# Editing a minibinder against a bacterial glyoxalase

The target was a bacterial glyoxalase.

Target sequence: MIAGLHHVQITIPTGTEEEAINFYCNCLQLSLEPRPDSLADRGGFWLNAGDRNIHVGVEDGINRHASKAHVAYRVFNLETCRKQLESQQVETLAGVSIPGVKRLECRDPFGNRVELVEDPRMG

Starting binder: GPPPSPESRPREMRRLRRQLRVLLRQLRKHIRMLRRFKRQAARARRRGRSRRAQRLAPVMVVAAARRVAQLIAMIAEVLREMAQNQ

Backbone model:
């Protein structure tokens, strides 16, 4: 019986961890989460996204730009996020309208689709 | 914009105090995480972990330290706003 979401995994190309950390930590302002030492020799890293973690793994040979698969992150203020992304020259696109929510999309440097959602029921 | 009205000052001060408490909790958490990243970097060198692990560990320490610095700056701004509301 499923009790809920525990974490989500995304992947980046081999050797791109520093660029990924810059995007997810500096641009999106997520925090790093320490991993157990048993994973010390694996590529990748973990992020804290509020109440759940994101596991960033390493995977080559993936056409990420062609994929619809993505993570949607809850944000406190969508316009603040838009300004931050634009100041870092990250293109943003308005998502399809969903009643009662504000949303936008962008891509990380590797093509992973990123959705940002401001939901008034959250706050 | 215009200064807050006398009737809104207690409400705004309560908001700022709540924000400050949250930021202070986050700062303590991230200082502990920075210490963990520093210990992991030292262990990676001692235990002869892969070259990738040894290169990545300092990057993580820098990112964690940057997060601590951001929180300190946010706390300083809240304190400045609180001083303006007294």
């Amino acid at each position: 019986m499923i009790a809920g979401l525990h974490h989500v995994q995304i992947t980046i190309p081999t050797g791109t961890e520093e660029e990924a950390i810059n995007f997810y930590c500096n641009c999106l302002q997520l925090s790093l989460e320490p991993r157990p030492d048993s994973l010390a020799d694996r590529g990748g890293f973990w992020l804290n996204a509020g109440d759940r973690n994101i596991h960033v793994g390493v995977e080559d040979g993936i056409n990420r730009h062609a994929s619809k698969a993505h993570v949607a992150y809850r944000v406190f203020n969508l316009e603040t996020c838009r300004k931050q992304l634009e100041s870092q020259q990250v293109e943003t696109l308005a998502g399809v309208s969903i009643p009662g929510v504000k949303r936008l999309e962008c891509r990380d440097p590797f093509g992973n689709r990123v959705e940002l959602v401001e939901d008034p029921r959250m706050g | 914009g215009p200064p807050p009205s006398p009737e809104s000052r207690p409400r705004e001060m309560r908001r700022l105090r709540r924000q400050l408490r949250v930021l202070l909790r986050q700062l303590r958490k991230h200082i502990r995480m920075l210490r963990r990243f520093k210990r992991q970097a030292a262990r990676a060198r001692r235990r002869g972990r892969s070259r990738r692990a040894q290169r990545l560990a300092p990057v993580m320490v820098v990112a964690a330290a940057r997060r601590v610095a951001q929180l300190i700056a946010m706390i300083a701004e809240v304190l400045r706003e609180m001083a303006q509301n007294q």

Every structure and binding effect described here was predicted by computation rather than measured.

## Design 1

The first edits to the starting binder, the initial template, were P3G, M60L and M74N. Only M60, in helix 2, had steady contacts, lying against target L32 and F45.

Predicted binding was essentially unchanged, and the template stayed. Leucine kept L32 but lost F45, so a shorter hydrophobic side chain seemed adequate.

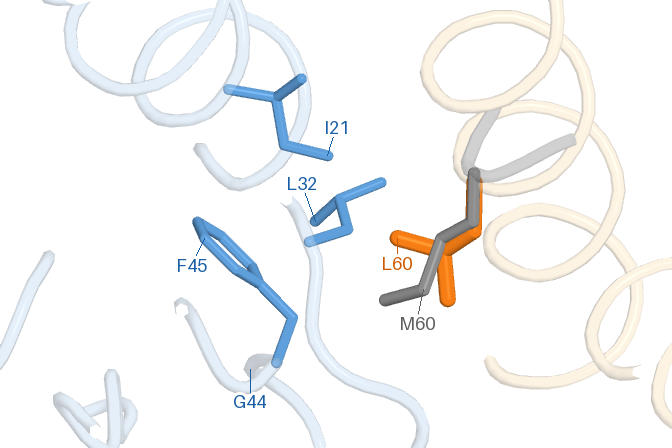
M60L beside target I21, L32 and F45, with the old side chain gray, the new one orange and target residues blue. Only one of the repeated predictions is pictured each time, with dashes for its possible hydrogen bonds; the description keeps to bonds found in a majority of the models.

## Design 2

Q19E, V22F and H30Q all fell in helix 1. Q19 and V22 had no lasting contacts, while H30 rested on target S31.

The modelled interaction got much stronger, and this became the template. E19 and F22 both reached target F76, F22 also covered G50, and Q30 hydrogen-bonded to S31 and the L32 backbone. Binder R15, R18 and Q26 gained contacts too. A larger footprint probably helped, though no edit could be credited alone.

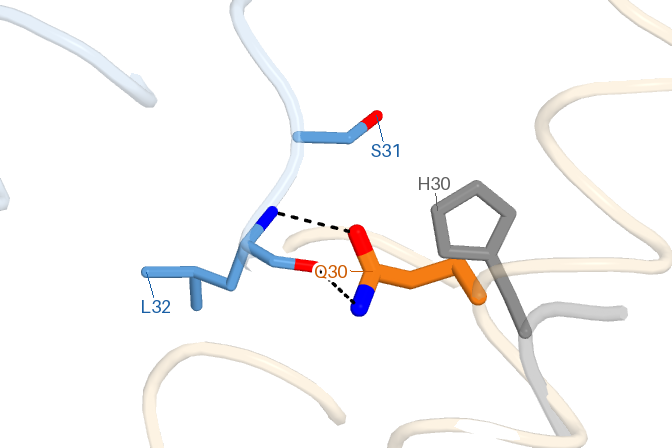
H30Q with target S31 and L32.

## Design 3

Next came R15I and F37L in helix 1. R15 had touched target N77 and G123, and F37 had spanned target L32, E33 and P34.

This design was predicted to bind more weakly and was dropped. I15 made no steady contact, L37 missed E33, and binder R18 and Q26 lost hydrogen bonds. Leucine may have covered that loop less well than a ring.

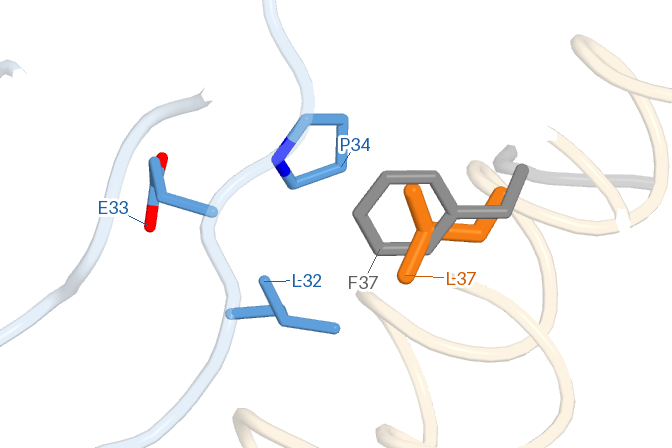
F37L against target L32, E33 and P34.

## Design 4

E19Q altered the residue lying on target F76, and F37W enlarged the ring over target L32, E33 and P34.

Predicted binding was sharply reduced, so neither was kept. Q19 still touched F76, but W37 lost P34, and binder Q40 lost its hydrogen bonds to target D37 and the R35 backbone. Tryptophan was possibly too bulky, although the lost charge at 19 could also have mattered.

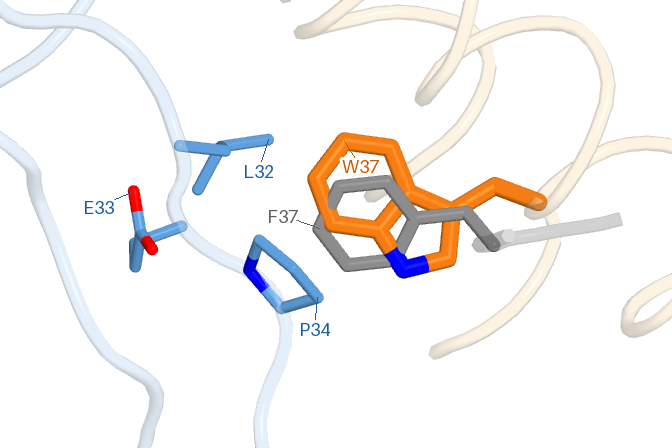
F37W alongside target L32, E33 and P34.

## Design 5

This design combined F22P, R67Q and Q70N. F22 had covered target G50 and F76. In helix 2, R67 had engaged target Q29, L30 and S31, and Q70 had hydrogen-bonded to target N26.

The modelled interaction got weaker, and the template stood. Q67 still bonded to the target backbone, but P22 and N70 had no stable partners, and binder E19 left F76. Proline removed the ring and probably disturbed helix 1.

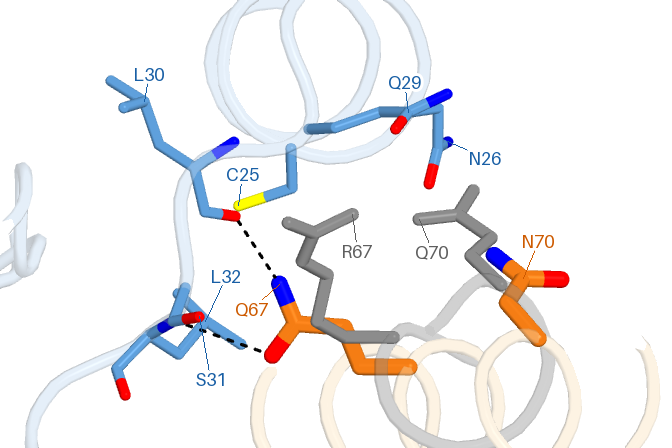
R67Q and Q70N near target N26, Q29, L30, S31 and L32.

## Design 6

A53Q was paired with M60L in helix 2. A53 had only grazed target A40 and D41, while M60 lay on target L32 and F45.

The pair was predicted to diminish binding greatly and was discarded. Q53 pressed against A40, and L60 again kept only L32. Since M60L had been tolerated in design 1, crowding by glutamine was the likelier cause.

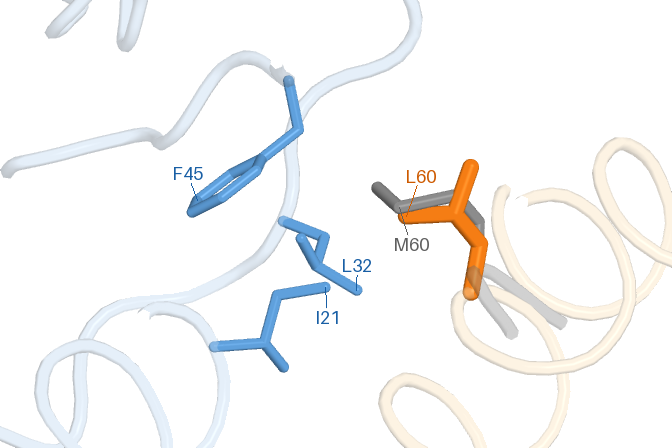
M60L facing target I21, L32 and F45.

## Design 7

The edits were E12R, F22V and F37L. E12 had no regular partner, F22 sat on target G50 and F76, and F37 on target L32 to P34.

Predicted binding fell steeply, leaving the template in place. R12 found no partner either, V22 lost G50, and L37 lost E33. Shrinking both aromatic side chains plausibly left too little surface buried.

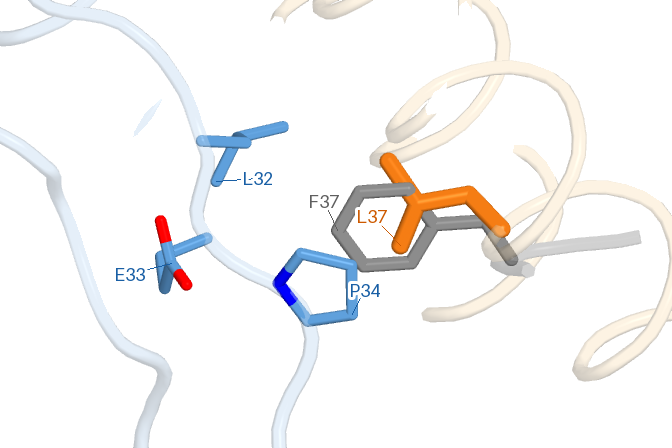
F37L next to target L32, E33 and P34.

## Design 8

Q26E and R36Q changed helix 1, where Q26 had hydrogen-bonded to target S31 and N48, and R36 had leaned on target P34.

The result was weaker predicted binding, and both were set aside. Q36 kept P34, but E26 bonded only to S31, and binder K29 swapped its salt bridge with target E33 for a bond to N48. Glutamate lacks glutamine's hydrogen-bond donor, and both edits made the binder less positive near acidic target residues. Either effect could have contributed.

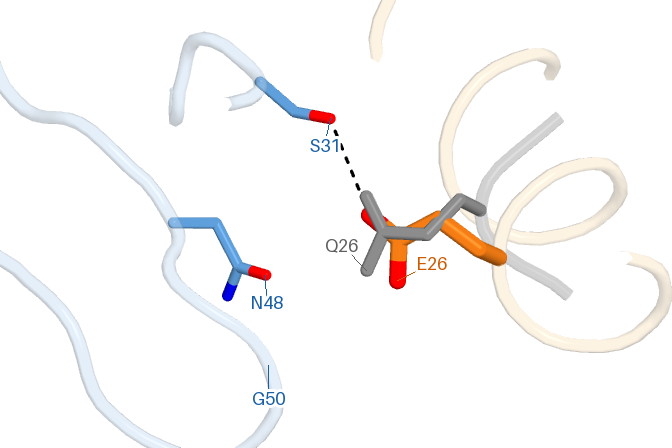
Q26E with target S31, N48 and G50.

## Design 9

K29V and R43T replaced helix 1 residues that formed salt bridges with target E33 and D37, respectively.

The modelled interaction became far weaker, and the edits went no further. Neither short, uncharged replacement held a contact. Lost charge pairing was a likely reason, and both β-branched residues also suit helices poorly.

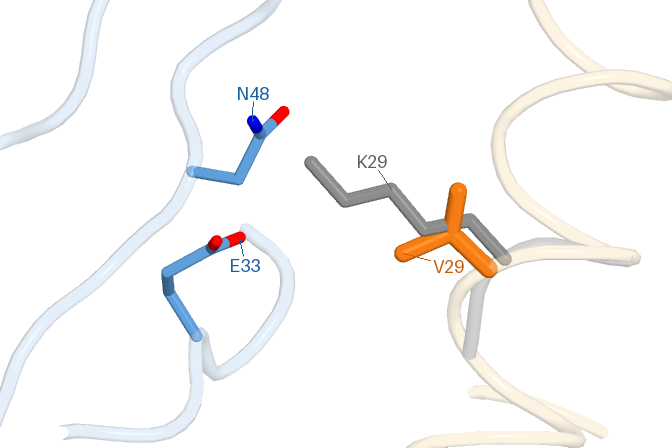
K29V near target E33 and N48.

## Design 10

R18I, Q30V and F37Y came together. R18 had hydrogen-bonded to the target M122 backbone, Q30 to target S31 and L32, and F37 had covered target L32 to P34.

Predicted binding was greatly reduced, so the template remained. I18 and V30 hardly reached the target, Y37 kept only L32, and binder R47 lost its salt bridge to target D37. Removing hydrogen-bonding side chains at 18 and 30 may have loosened the helix's fit.

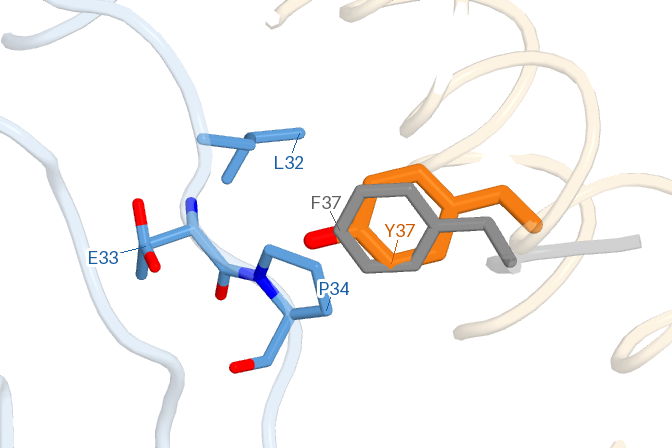
F37Y beside target L32, E33 and P34.

## Design 11

M33A shortened a helix 1 residue touching target P34. R67V replaced the arginine that lay along target Q29, L30 and S31 and hydrogen-bonded to them.

Together they were predicted to boost binding, giving a new template. A33 retained P34, V67 nestled against target C25 and S31, and binder Q70 now bonded to the C25 backbone. Smaller side chains perhaps let the helices settle closer, outweighing the loss of R67's hydrogen bonds and binder K29's salt bridge.

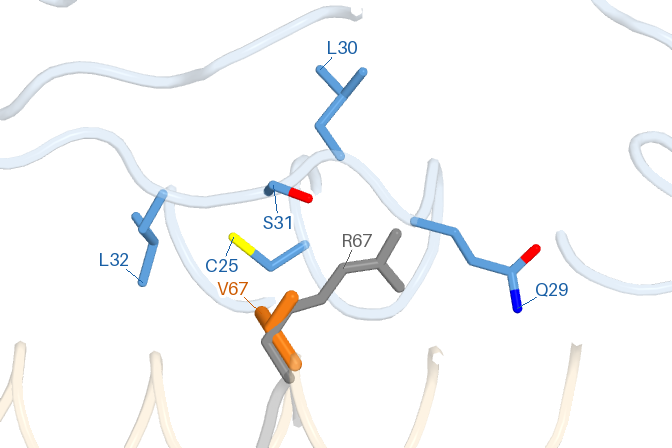
R67V among target C25, Q29, L30, S31 and L32.

## Design 12

The new template received G1N, R36E and M60L. G1 had no steady contact, R36 touched target P34, and M60 touched target L32 and F45.

The modelled interaction was about as strong as before, and nothing was adopted. E36 kept P34 despite approaching the like charge of target D37, while L60 only skimmed its hydrophobic neighbors. Both positions appeared forgiving, which cast more suspicion on Q26E in design 8.

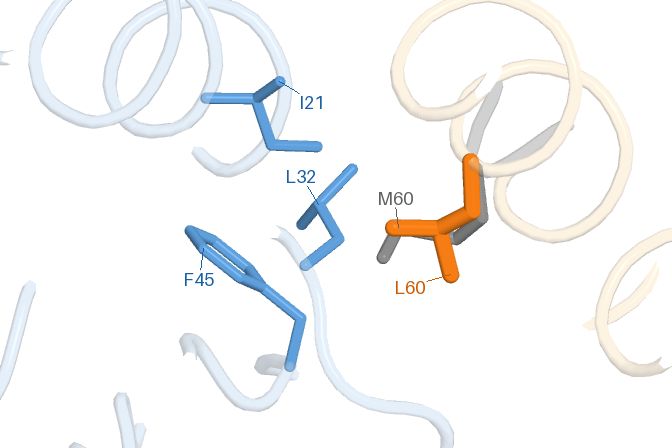
M60L near target I21, L32 and F45.

## Design 13

Here the edits were E19R, A64L and Q70L. E19 had rested on target F76, A64 had brushed target L32, and Q70 had touched target Q29 and bonded to the C25 backbone.

The design was predicted to bind much more weakly and was dropped. R19 and L70 still touched F76 and Q29, but the C25 bond vanished, and L64 met target S31. Binder F22 and Q26 also lost contacts, suggesting that extra bulk at 64 had shifted the binder, though the charge reversal remained a suspect.

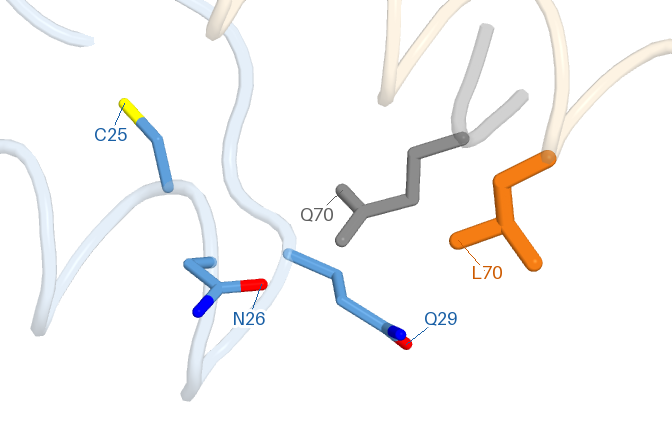
Q70L with target C25, N26 and Q29.

## Design 14

A33V, V59T and A64R changed residues that touched target P34, E18 and, lightly, L32, respectively.

Predicted binding dropped drastically, and the template was retained. The binder could not be placed reliably, so contacts offered no explanation. Arginine may simply not have fitted at 64.

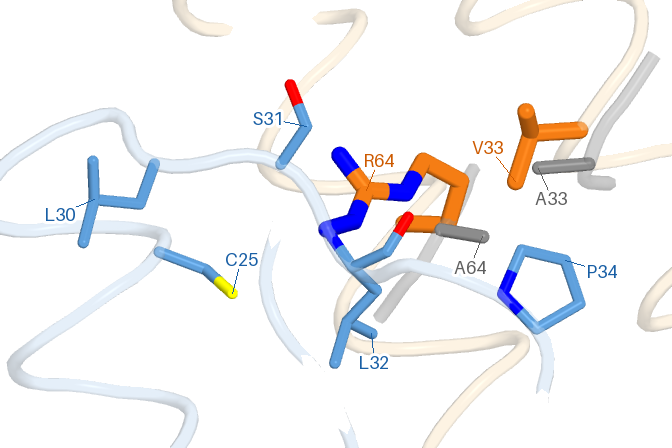
A33V and A64R with target C25, S31, L32 and P34.

## Design 15

This design carried R15V, R18H and F37Y. R15 had been in marginal contact with target F76 and N77, R18 had bonded to the target G123 backbone, and F37 had covered target L32 and P34.

Predicted binding held level, and the template stayed. V15 grazed G123, H18 touched F76 and bonded to the target M122 backbone, and Y37 kept both partners while bonding to the target E33 backbone. These replacements apparently preserved what mattered, so tyrosine alone probably did not explain design 10.

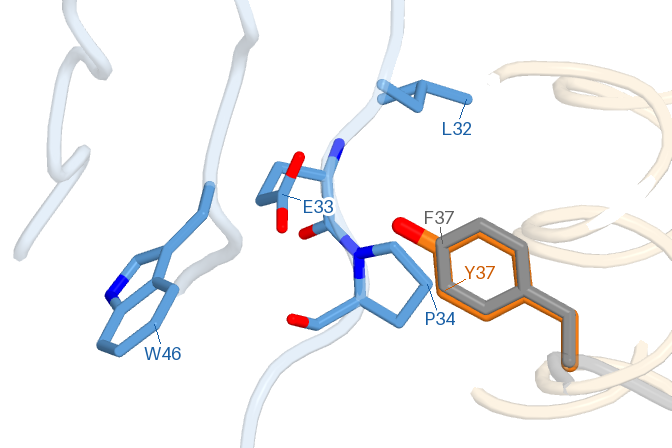
F37Y against target L32, E33, P34 and W46.

## Design 16

R15I was combined with M74H. R15 had scarcely reached target F76 and N77, while M74 in helix 2 lay on target Q29.

There was no real change in predicted binding, and neither edit was kept. I15 found target P120, and H74 only brushed Q29. Both positions seemed peripheral, pointing toward F37L in design 3, although that template differed.

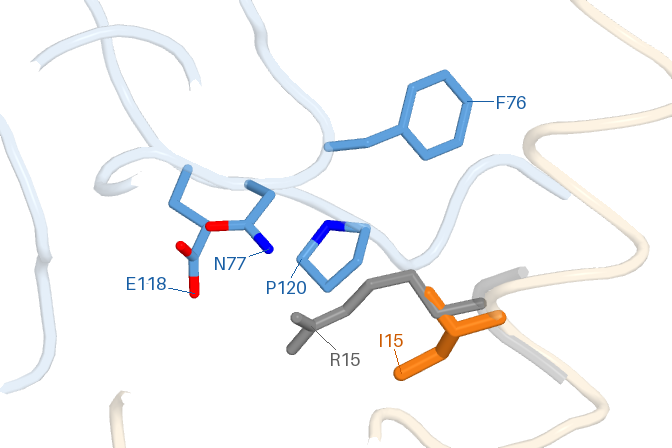
R15I near target F76, N77, E118 and P120.

## Design 17

R52M, A64I and M74Y all changed helix 2. R52 had bonded to the target D41 backbone, A64 had grazed target L32, and M74 had touched target Q29.

The modelled interaction weakened, so the template stood. M52 moved to target E17, I64 met L32, and Y74 hydrogen-bonded to Q29 and touched target T80. As in design 13, binder F22 lost target G50 and Q26 lost its bond to target S31, again suggesting displacement by a larger residue at 64. Losing the D41 bond may also have hurt.

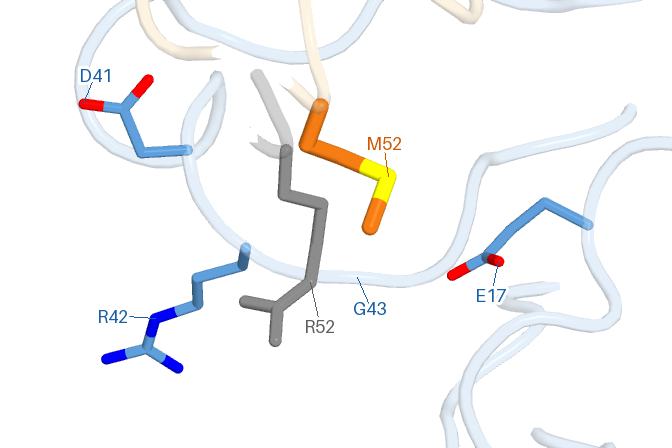
R52M with target E17, D41, R42 and G43.

## The best design

Design 11 was the overall best, carrying Q19E, V22F, H30Q, M33A and R67V. It had a confidently modelled interface and was predicted to bind far more tightly than the starting binder.

Final binder: GPPPSPESRPREMRRLRRELRFLLRQLRKQIRALRRFKRQAARARRRGRSRRAQRLAPVMVVAAARVVAQLIAMIAEVLREMAQNQ

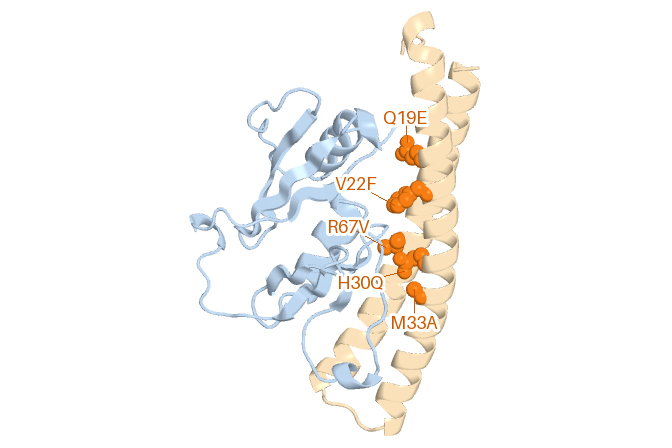
The whole final complex, with the target pale blue, the binder pale orange and side chains that differ from the start as orange spheres.

## What this target wants

Because edits always came in groups, these preferences are inferences. The predictions favor phenylalanine at binder position 22, beside E19, to cover target G50 and F76, and phenylalanine or tyrosine at 37 over target L32 and P34. They favor glutamines at 26, 30, 40 and 70 for hydrogen bonds, a hydrogen-bonding side chain at 18, and arginines at 43, 47 and 49 opposite target D37 and D41.

Compact residues were favored at binder positions 33, 53, 64 and 67, and either methionine or leucine served at 60. Positions 15, 36 and 74 looked more permissive. The predictions argue against enlarging 53 or 64, putting leucine or tryptophan at 37, removing the ring at 22, and trading polar partners for short, branched side chains.